A nanobody against a Micromonosporaceae S24/S26 peptidase-domain protein

The surface this nanobody covers is a largely hydrophobic patch of strands, with an acidic strand along one edge and arginines at the rim. It belongs to a peptidase S24/S26A/S26B/S26C domain-containing protein from Micromonosporaceae. All structures and binding effects described here come from computation, not from experiment.

Target sequence: MTIPADQDPDDELALPEALVGHGTLFALTVRGDSMIGAAIRDGDIVVVRRQQTADSGDIVAALVDGETTVAGYRVRDGRAELVPRNPAYDAIPGEGAEILGKVVSVVRRI

Starting nanobody: QVQLQESGGGLVQAGGSLRLSCAASGSLSRIYTMGWYRQAPGKQREFVAISAGKLRIYAGSVKGRFTISRDNAKNTVYLQMNSLEPEDTAVYYCNVAQSGVEYWGQGTQVTVSA

Folding the sequences together gives this model.
Amino acid sequence: MTIPADQDPDDELALPEALVGHGTLFALTVRGDSMIGAAIRDGDIVVVRRQQTADSGDIVAALVDGETTVAGYRVRDGRAELVPRNPAYDAIPGEGAEILGKVVSVVRRI
Amino acid sequence: QVQLQESGGGLVQAGGSLRLSCAASGSLSRIYTMGWYRQAPGKQREFVAISAGKLRIYAGSVKGRFTISRDNAKNTVYLQMNSLEPEDTAVYYCNVAQSGVEYWGQGTQVTVSA
């Protein structure tokens, strides 16, 4: 599917205020298939609300070893883990990971 | 490390238009998000619009009246504000987010008179 160069009506959306709150937003392009179990595919754009903490069950953007990663967030036995939503991938220890924010929307161009 | 300079604010009558600009300079990464937020007196800052790549996201209250655009060669984001109403009166702030860090401009006042 070819997307026009400068302006594309399919690239515009509105977010409800309840989803955004009073925080700030940024967006990331997903690379790879580690989140397909959450219906997030290679090339999708995730919209992230900037925050430094997360609850168990959230999908987060996090900085791990200098790389930005999108993963599920889980606390087990008092330890945080980053959990890909794909059985082919292992959970990543949360120590040393920096939470960049919570994923609040996923945008896919069809 | 990133400096932001807003311009284009001012006084306008209801129904009028203004165009805000925000030029970014300094240590910009290849991929960053630019956007606009606003704060009216006595209220919390609220989201207006962001531009990330070709994606444009708006607050529901401004969709259809405001248009965000971006000139990547100039590291500049614009907010075209049409059909302005007194409720749009606020200080408008430019924001850049990159690599878990965000930067803010000083703000530009927009005042819409009845």

Numbering runs sequentially along each chain and follows no antibody scheme. At the start, the binder's CDR2 pairs backbone to backbone with target Asp11, Leu13 and Leu15. Binder Thr33, Tyr37, Phe47 and Ile50 cover the target stretch from Thr24 to Ala27, and CDR3 reaches target Arg50. Each trial makes substitutions in the baseline, the best design up to that point.

Trial 1, Ile57Phe, gives a far poorer predicted binder, and the baseline stays. Ile57 in CDR2 rests against target Leu13, Leu15 and Val47, whereas the variant has no reliable binding pose. An aromatic ring is probably too bulky for this hydrophobic spot beside the paired strands.

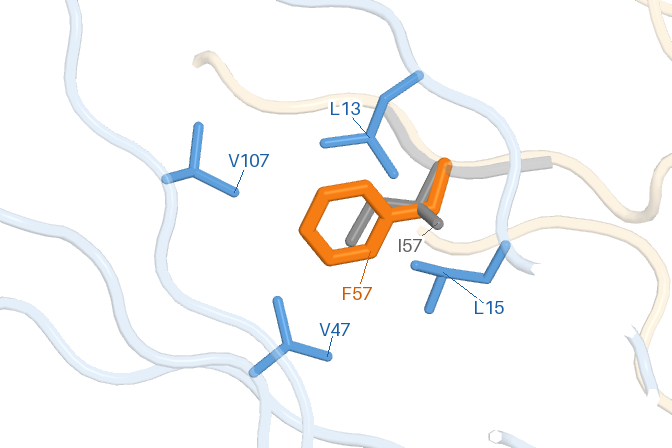
Ile57Phe overlaid on the baseline pose near target Leu13, Leu15 and Val47, with the old side chain gray, the new one orange and target residues blue. Here and below, any dashes link polar atoms that lie close in one sampled model; only those that persist from model to model count as bonds in the text.

Trial 2 combines Val101Glu and Glu102Asp in CDR3 and is predicted to stabilize the complex, so it becomes the baseline. Position 101 only grazes target Arg50, before and after. Asp102 keeps the hydrogen bond to target Thr24 and the salt bridge to Arg50, and now also packs against Thr24. The loop's backbone bonding to Arg50 moves from Gly100 to Gln98 and Ser99, and Ser99 also bonds to target Thr68. The shorter acid may fit more snugly, and extra negative charge may suit the arginine, but the two effects cannot be separated.

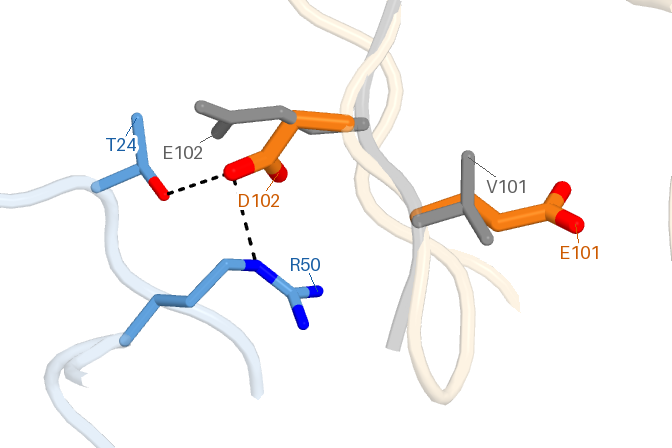
Val101Glu and Glu102Asp with target Thr24 and Arg50.

With Leu55Phe, Tyr58Ile and Glu101Lys, trial 3 yields a poorer predicted binder and is dropped. In CDR2, Phe55 adds target Ile45 to the leucine's contacts with Asp11 and Val107, while Ile58 keeps the strand pairing and adds target Ala14. However, binder Lys63 leaves target Leu13, and the CDR3 backbone bonding to Arg50 reverts to Gly100. A lysine near that arginine may be unfavorable, though its share of the loss is unknown.

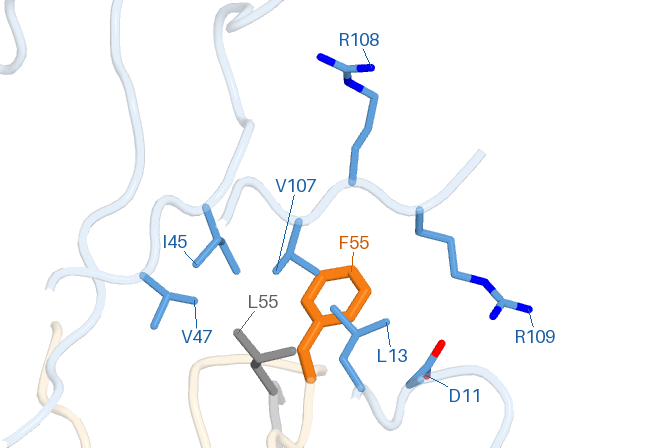
Leu55Phe among target Asp11, Ile45, Val107 and their neighbors.

Trial 4 pairs Leu55Tyr with Glu101Val and is predicted to destabilize the complex severely. It is not kept. A larger, partly polar ring replaces the leucine lying against target Asp11 and Val107, and an acid near Arg50 is removed. The variant cannot be placed dependably on the target, so no new contacts explain the result.

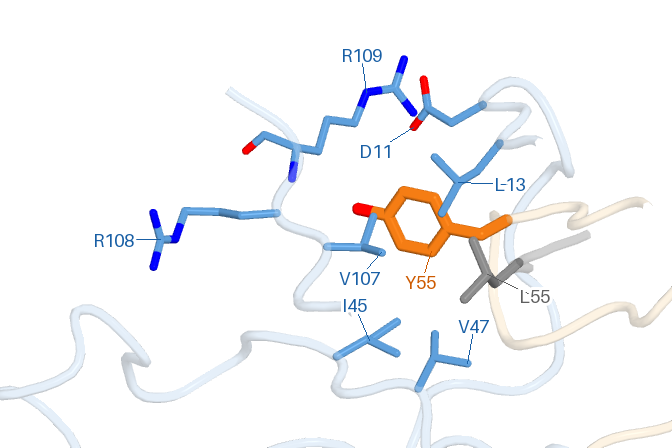
Leu55Tyr with target Asp11, Ile45, Val107 and Arg109.

Leu55Ile, Arg56Lys and Ile57Asn, in trial 5, make a much poorer predicted binder, again without a trustworthy pose, and are discarded. Baseline Arg56 forms a salt bridge with target Asp10 and backbone bonds with Asp11 and Leu13, which lysine could in principle preserve. The likelier problem is Asn57, a polar amide facing the target's Leu13, Leu15 and Val47.

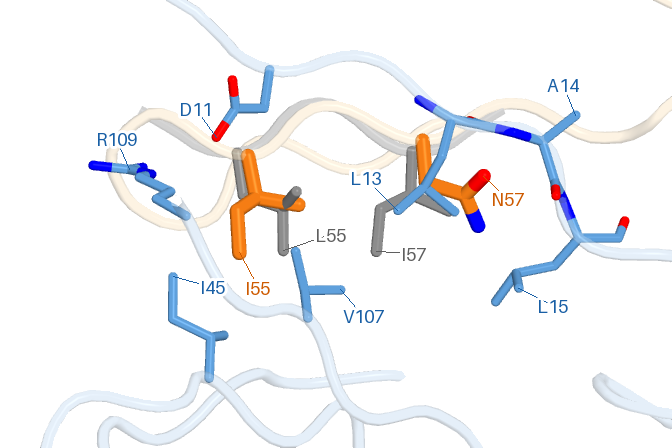
Leu55Ile and Ile57Asn overlaid on the baseline pose near target Leu13, Leu15 and Val107.

Trial 6 tests Leu55Tyr alone. It is predicted to destabilize the complex greatly, and the baseline keeps its leucine. As in trial 4, no convincing pose emerges, so the change at 101 is not needed for that loss. In this background, tyrosine apparently cannot take over the leucine's place against target Asp11 and Val107.

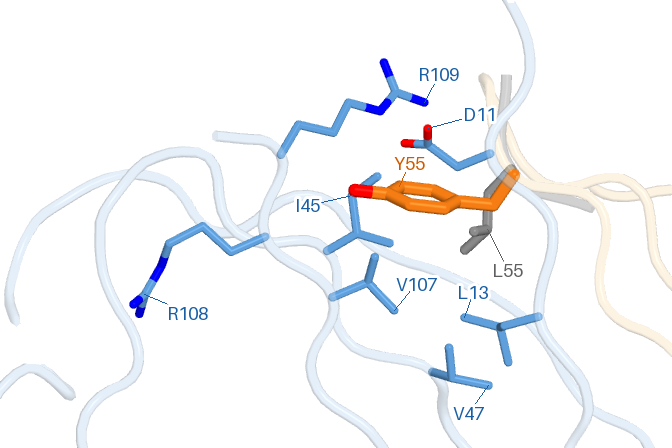
Leu55Tyr overlaid on the baseline pose near target Asp11, Ile45 and Val107.

In trial 7, Arg56Pro with Glu101Asp produces a far poorer predicted binder, which is set aside. Its placement on the target is uncertain. Proline lacks the amide hydrogen needed for full strand pairing with target Asp11 and Leu13, and it cannot form the salt bridge to Asp10. That seems a more plausible cause than shortening an acid that hardly reaches Arg50.

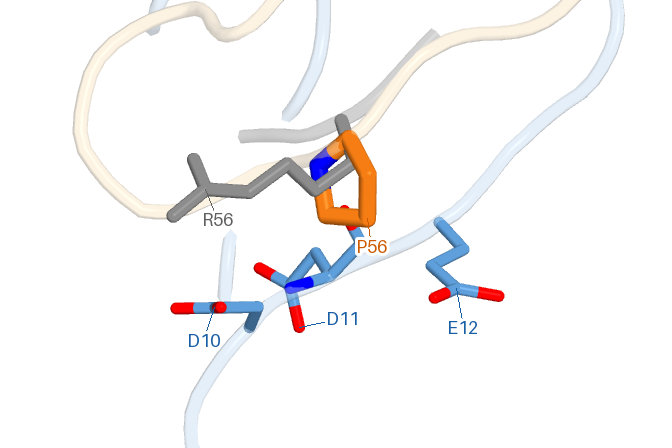
Arg56Pro overlaid on the baseline pose beside target Asp10, Asp11 and Glu12.

Trial 8, Leu55Ala with Ile57Leu, is predicted to destabilize the complex sharply and is not carried forward. No pose is well supported. Alanine is probably too short to cover target Val107. Leucine at 57 is as hydrophobic as isoleucine but branches farther from the backbone, so it may fit Leu13, Leu15 and Val47 less well. Either could account for the loss.

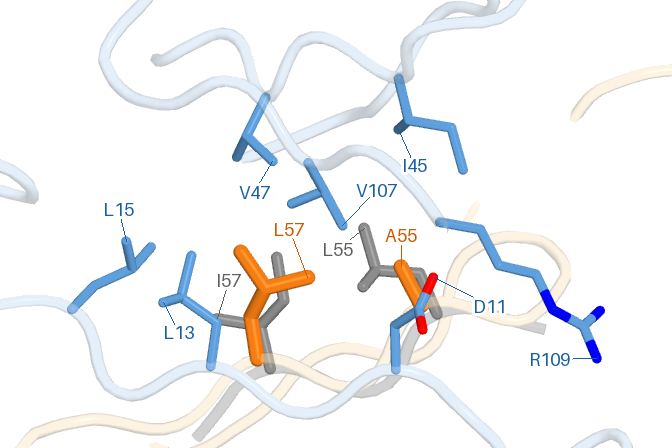
Leu55Ala and Ile57Leu with target Leu13, Leu15, Val47 and Val107.

Trial 9 joins Lys54Arg to Ile57Phe, and the result is a much poorer predicted binder that leaves the baseline unchanged. Lys54 in CDR2 bonds through its backbone to target Asp11 and lies against Arg109, while the variant has no credible pose. Since Ile57Phe alone has this effect in trial 1, the trial shows little about Arg54 beyond its failure to compensate.

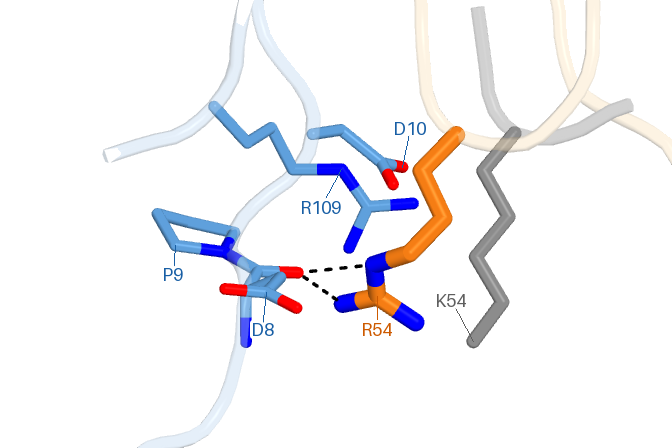
Lys54Arg near target Asp8, Pro9, Asp10 and Arg109.

The substitutions in trial 10 are Leu55Ile, Tyr58Leu and Asp102Glu, which are predicted to destabilize the complex and are dropped. Ile55 adds target Ile45, and Leu58 retains the strand pairing. Glu102 keeps its hydrogen bond and salt bridge but stops packing against target Thr24. Binder Ser99 loses its bond to Arg50, and Lys63 its contact with Leu13. This fits a preference for aspartate at 102, although the CDR2 changes may contribute.

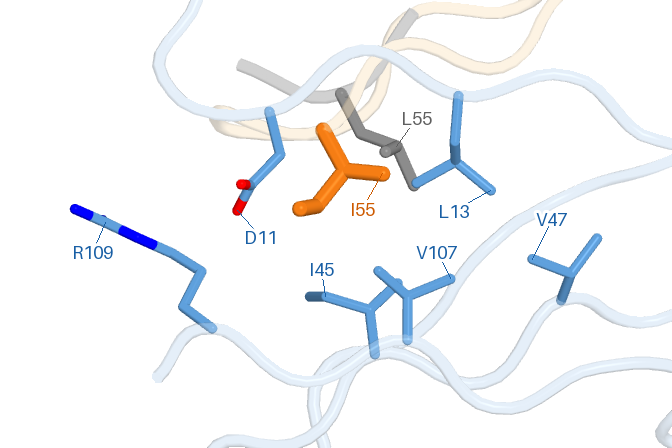
Leu55Ile among target Asp11, Ile45 and Val107.

Thr33Ile and Ala97Leu make trial 11 a far poorer predicted binder, with no dependable pose, and neither is retained. Thr33 in CDR1 lies on target Phe26 and hydrogen-bonds to the backbone of Ala27, a bond the isoleucine side chain cannot make. Ala97 in CDR3 only brushes target Leu25, Phe26 and Arg50, but leucine may overfill the gap.

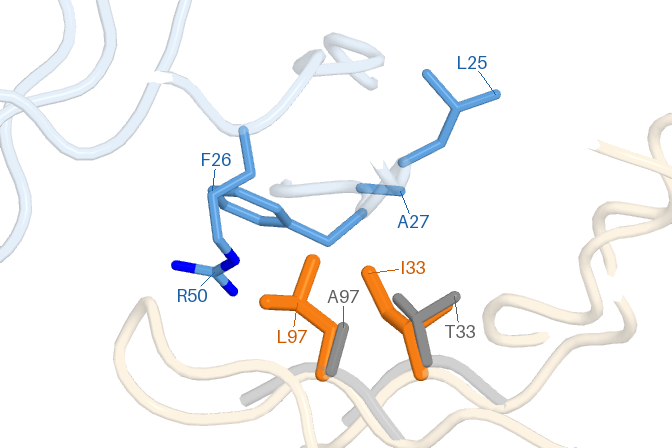
Thr33Ile and Ala97Leu overlaid on the baseline pose near target Leu25, Phe26, Ala27 and Arg50.

Trial 12 brings together Ile31Asn, Gly53Pro and Ala97Val, giving a better predicted binder and a new baseline. Position 31 in CDR1 makes no lasting target contact with either side chain. Pro53 in CDR2 edges up to target Ile45, which binder Leu55 now packs against, and Val97 settles on target Phe26. In CDR3, the Arg50 backbone bond returns to Gly100, and Ser99 releases Thr68. Valine may fill a small gap and proline may stiffen CDR2, but no variant isolates either.

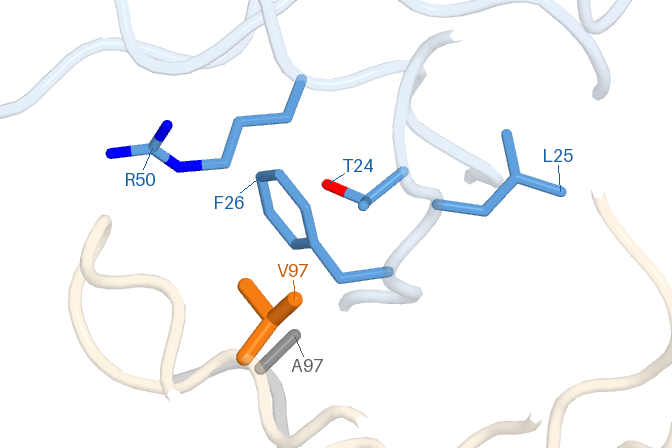
Ala97Val with target Thr24, Leu25, Phe26 and Arg50.

In trial 13, Leu55Glu with Asp102Asn is predicted to destabilize the complex heavily, so the baseline stands. The variant lacks a reliable pose, and both changes are chemically suspect. Glu55 would put a negative charge next to target Asp11 and the hydrophobic Ile45 and Val107, while neutral Asn102 cannot form the salt bridge with Arg50.

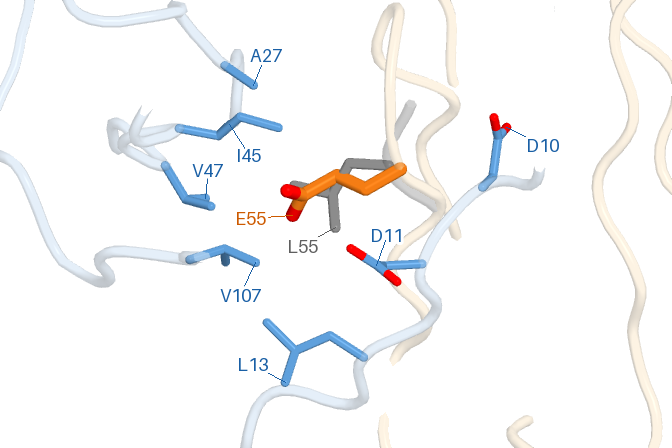
Leu55Glu overlaid on the baseline pose near target Asp11, Ile45 and Val107.

Trial 14 applies Leu55Tyr alone to the current baseline. It is a better predicted binder and is carried forward. Tyr55 keeps the contacts with target Asp11, Ile45 and Val107, adds Leu13, and hydrogen-bonds to the backbone of Arg109. Binder Pro53 now packs against Ile45, though Ile57 loses Val47. This reverses the result of trial 6, and only the trial 12 substitutions distinguish the two backgrounds. Nearby Pro53 may shape the loop to accept the ring, but that is an inference.

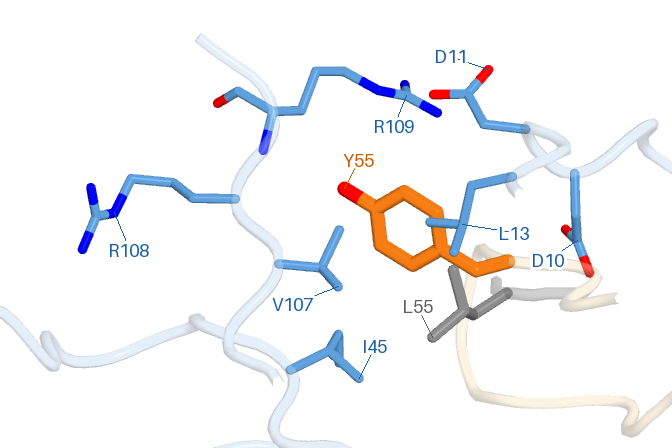
Leu55Tyr with target Asp11, Leu13, Ile45, Val107 and Arg109.

Thr33Trp and Ala59Phe, in trial 15, give a much poorer predicted binder and are left out. The variant finds no convincing placement. Tryptophan removes the hydroxyl that bonds to target Ala27 and probably crowds Phe26. Ala59 in CDR2 just grazes target Leu15, and there may be no room for a ring there either.

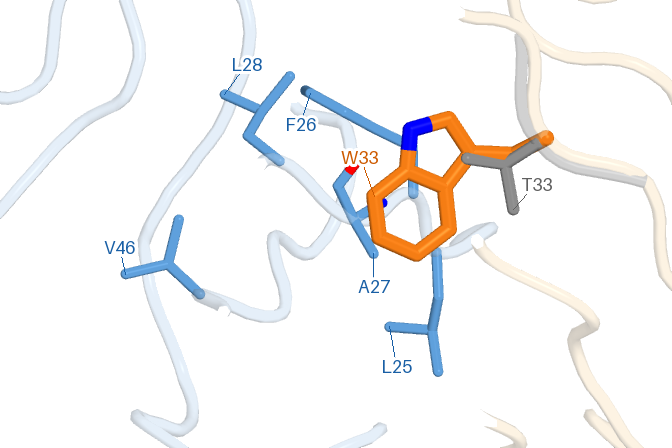
Thr33Trp overlaid on the baseline pose near target Leu25, Phe26 and Ala27.

Trial 16 combines Pro53Ala, Tyr55Ile and Tyr58Ile. The set is predicted to destabilize the complex and is not adopted. Ala53 loses target Ile45. Ile55 holds Ile45 and Val107 but gives up Asp11, Leu13 and the bond to Arg109. Ile58 preserves the strand pairing, while binder Lys63 leaves target Glu12 and Leu13. New contacts, including Ile57 with Val47 and Ile58 with Ala14, apparently do not make up the difference.

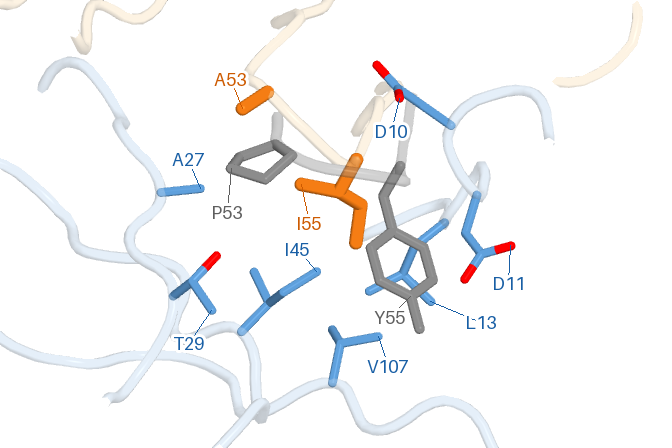
Pro53Ala and Tyr55Ile with target Asp11, Leu13, Ile45 and Val107.

The best design overall is that of trial 14, carrying Ile31Asn, Gly53Pro, Leu55Tyr, Ala97Val, Val101Glu and Glu102Asp. It is a far better predicted binder than the starting nanobody, and its interface is modelled with confidence.

Final nanobody: QVQLQESGGGLVQAGGSLRLSCAASGSLSRNYTMGWYRQAPGKQREFVAISAPKYRIYAGSVKGRFTISRDNAKNTVYLQMNSLEPEDTAVYYCNVVQSGEDYWGQGTQVTVSA

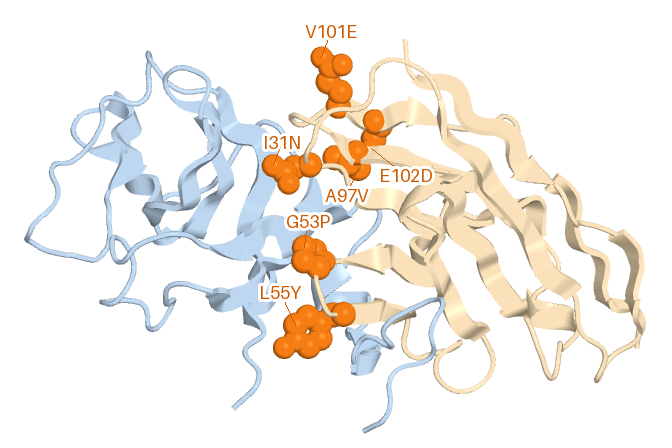
The whole final complex, with the target pale blue, the binder pale orange and side chains that differ from the start as orange spheres.

The predictions favor a binder whose CDR2 backbone, at 54, 56 and 58, pairs with the target strand from Asp11 to Leu15. Along it they favor Arg56 beside the target's acids, Ile57 against Leu13 and Leu15, and Tyr58, whose replacements all occur in poorer predicted binders. Position 55 needs a hydrophobic side chain over target Ile45 and Val107, with tyrosine favored only in the background containing Asn31, Pro53 and Val97. Target Phe26 is suited by compact residues, Thr33 with its hydroxyl and Val97, while Thr24 and Arg50 are suited by a short acid at 102. Framework Tyr37, Gln44, Phe47, Lys63 and Trp104 also carry the interface but are never varied. The clearest thing to avoid is phenylalanine at 57. On the weaker evidence of combined substitutions, the predictions also disfavor other replacements at 57, proline at 56, alanine or glutamate at 55, larger hydrophobic residues at 33, and loss of the charge at 102.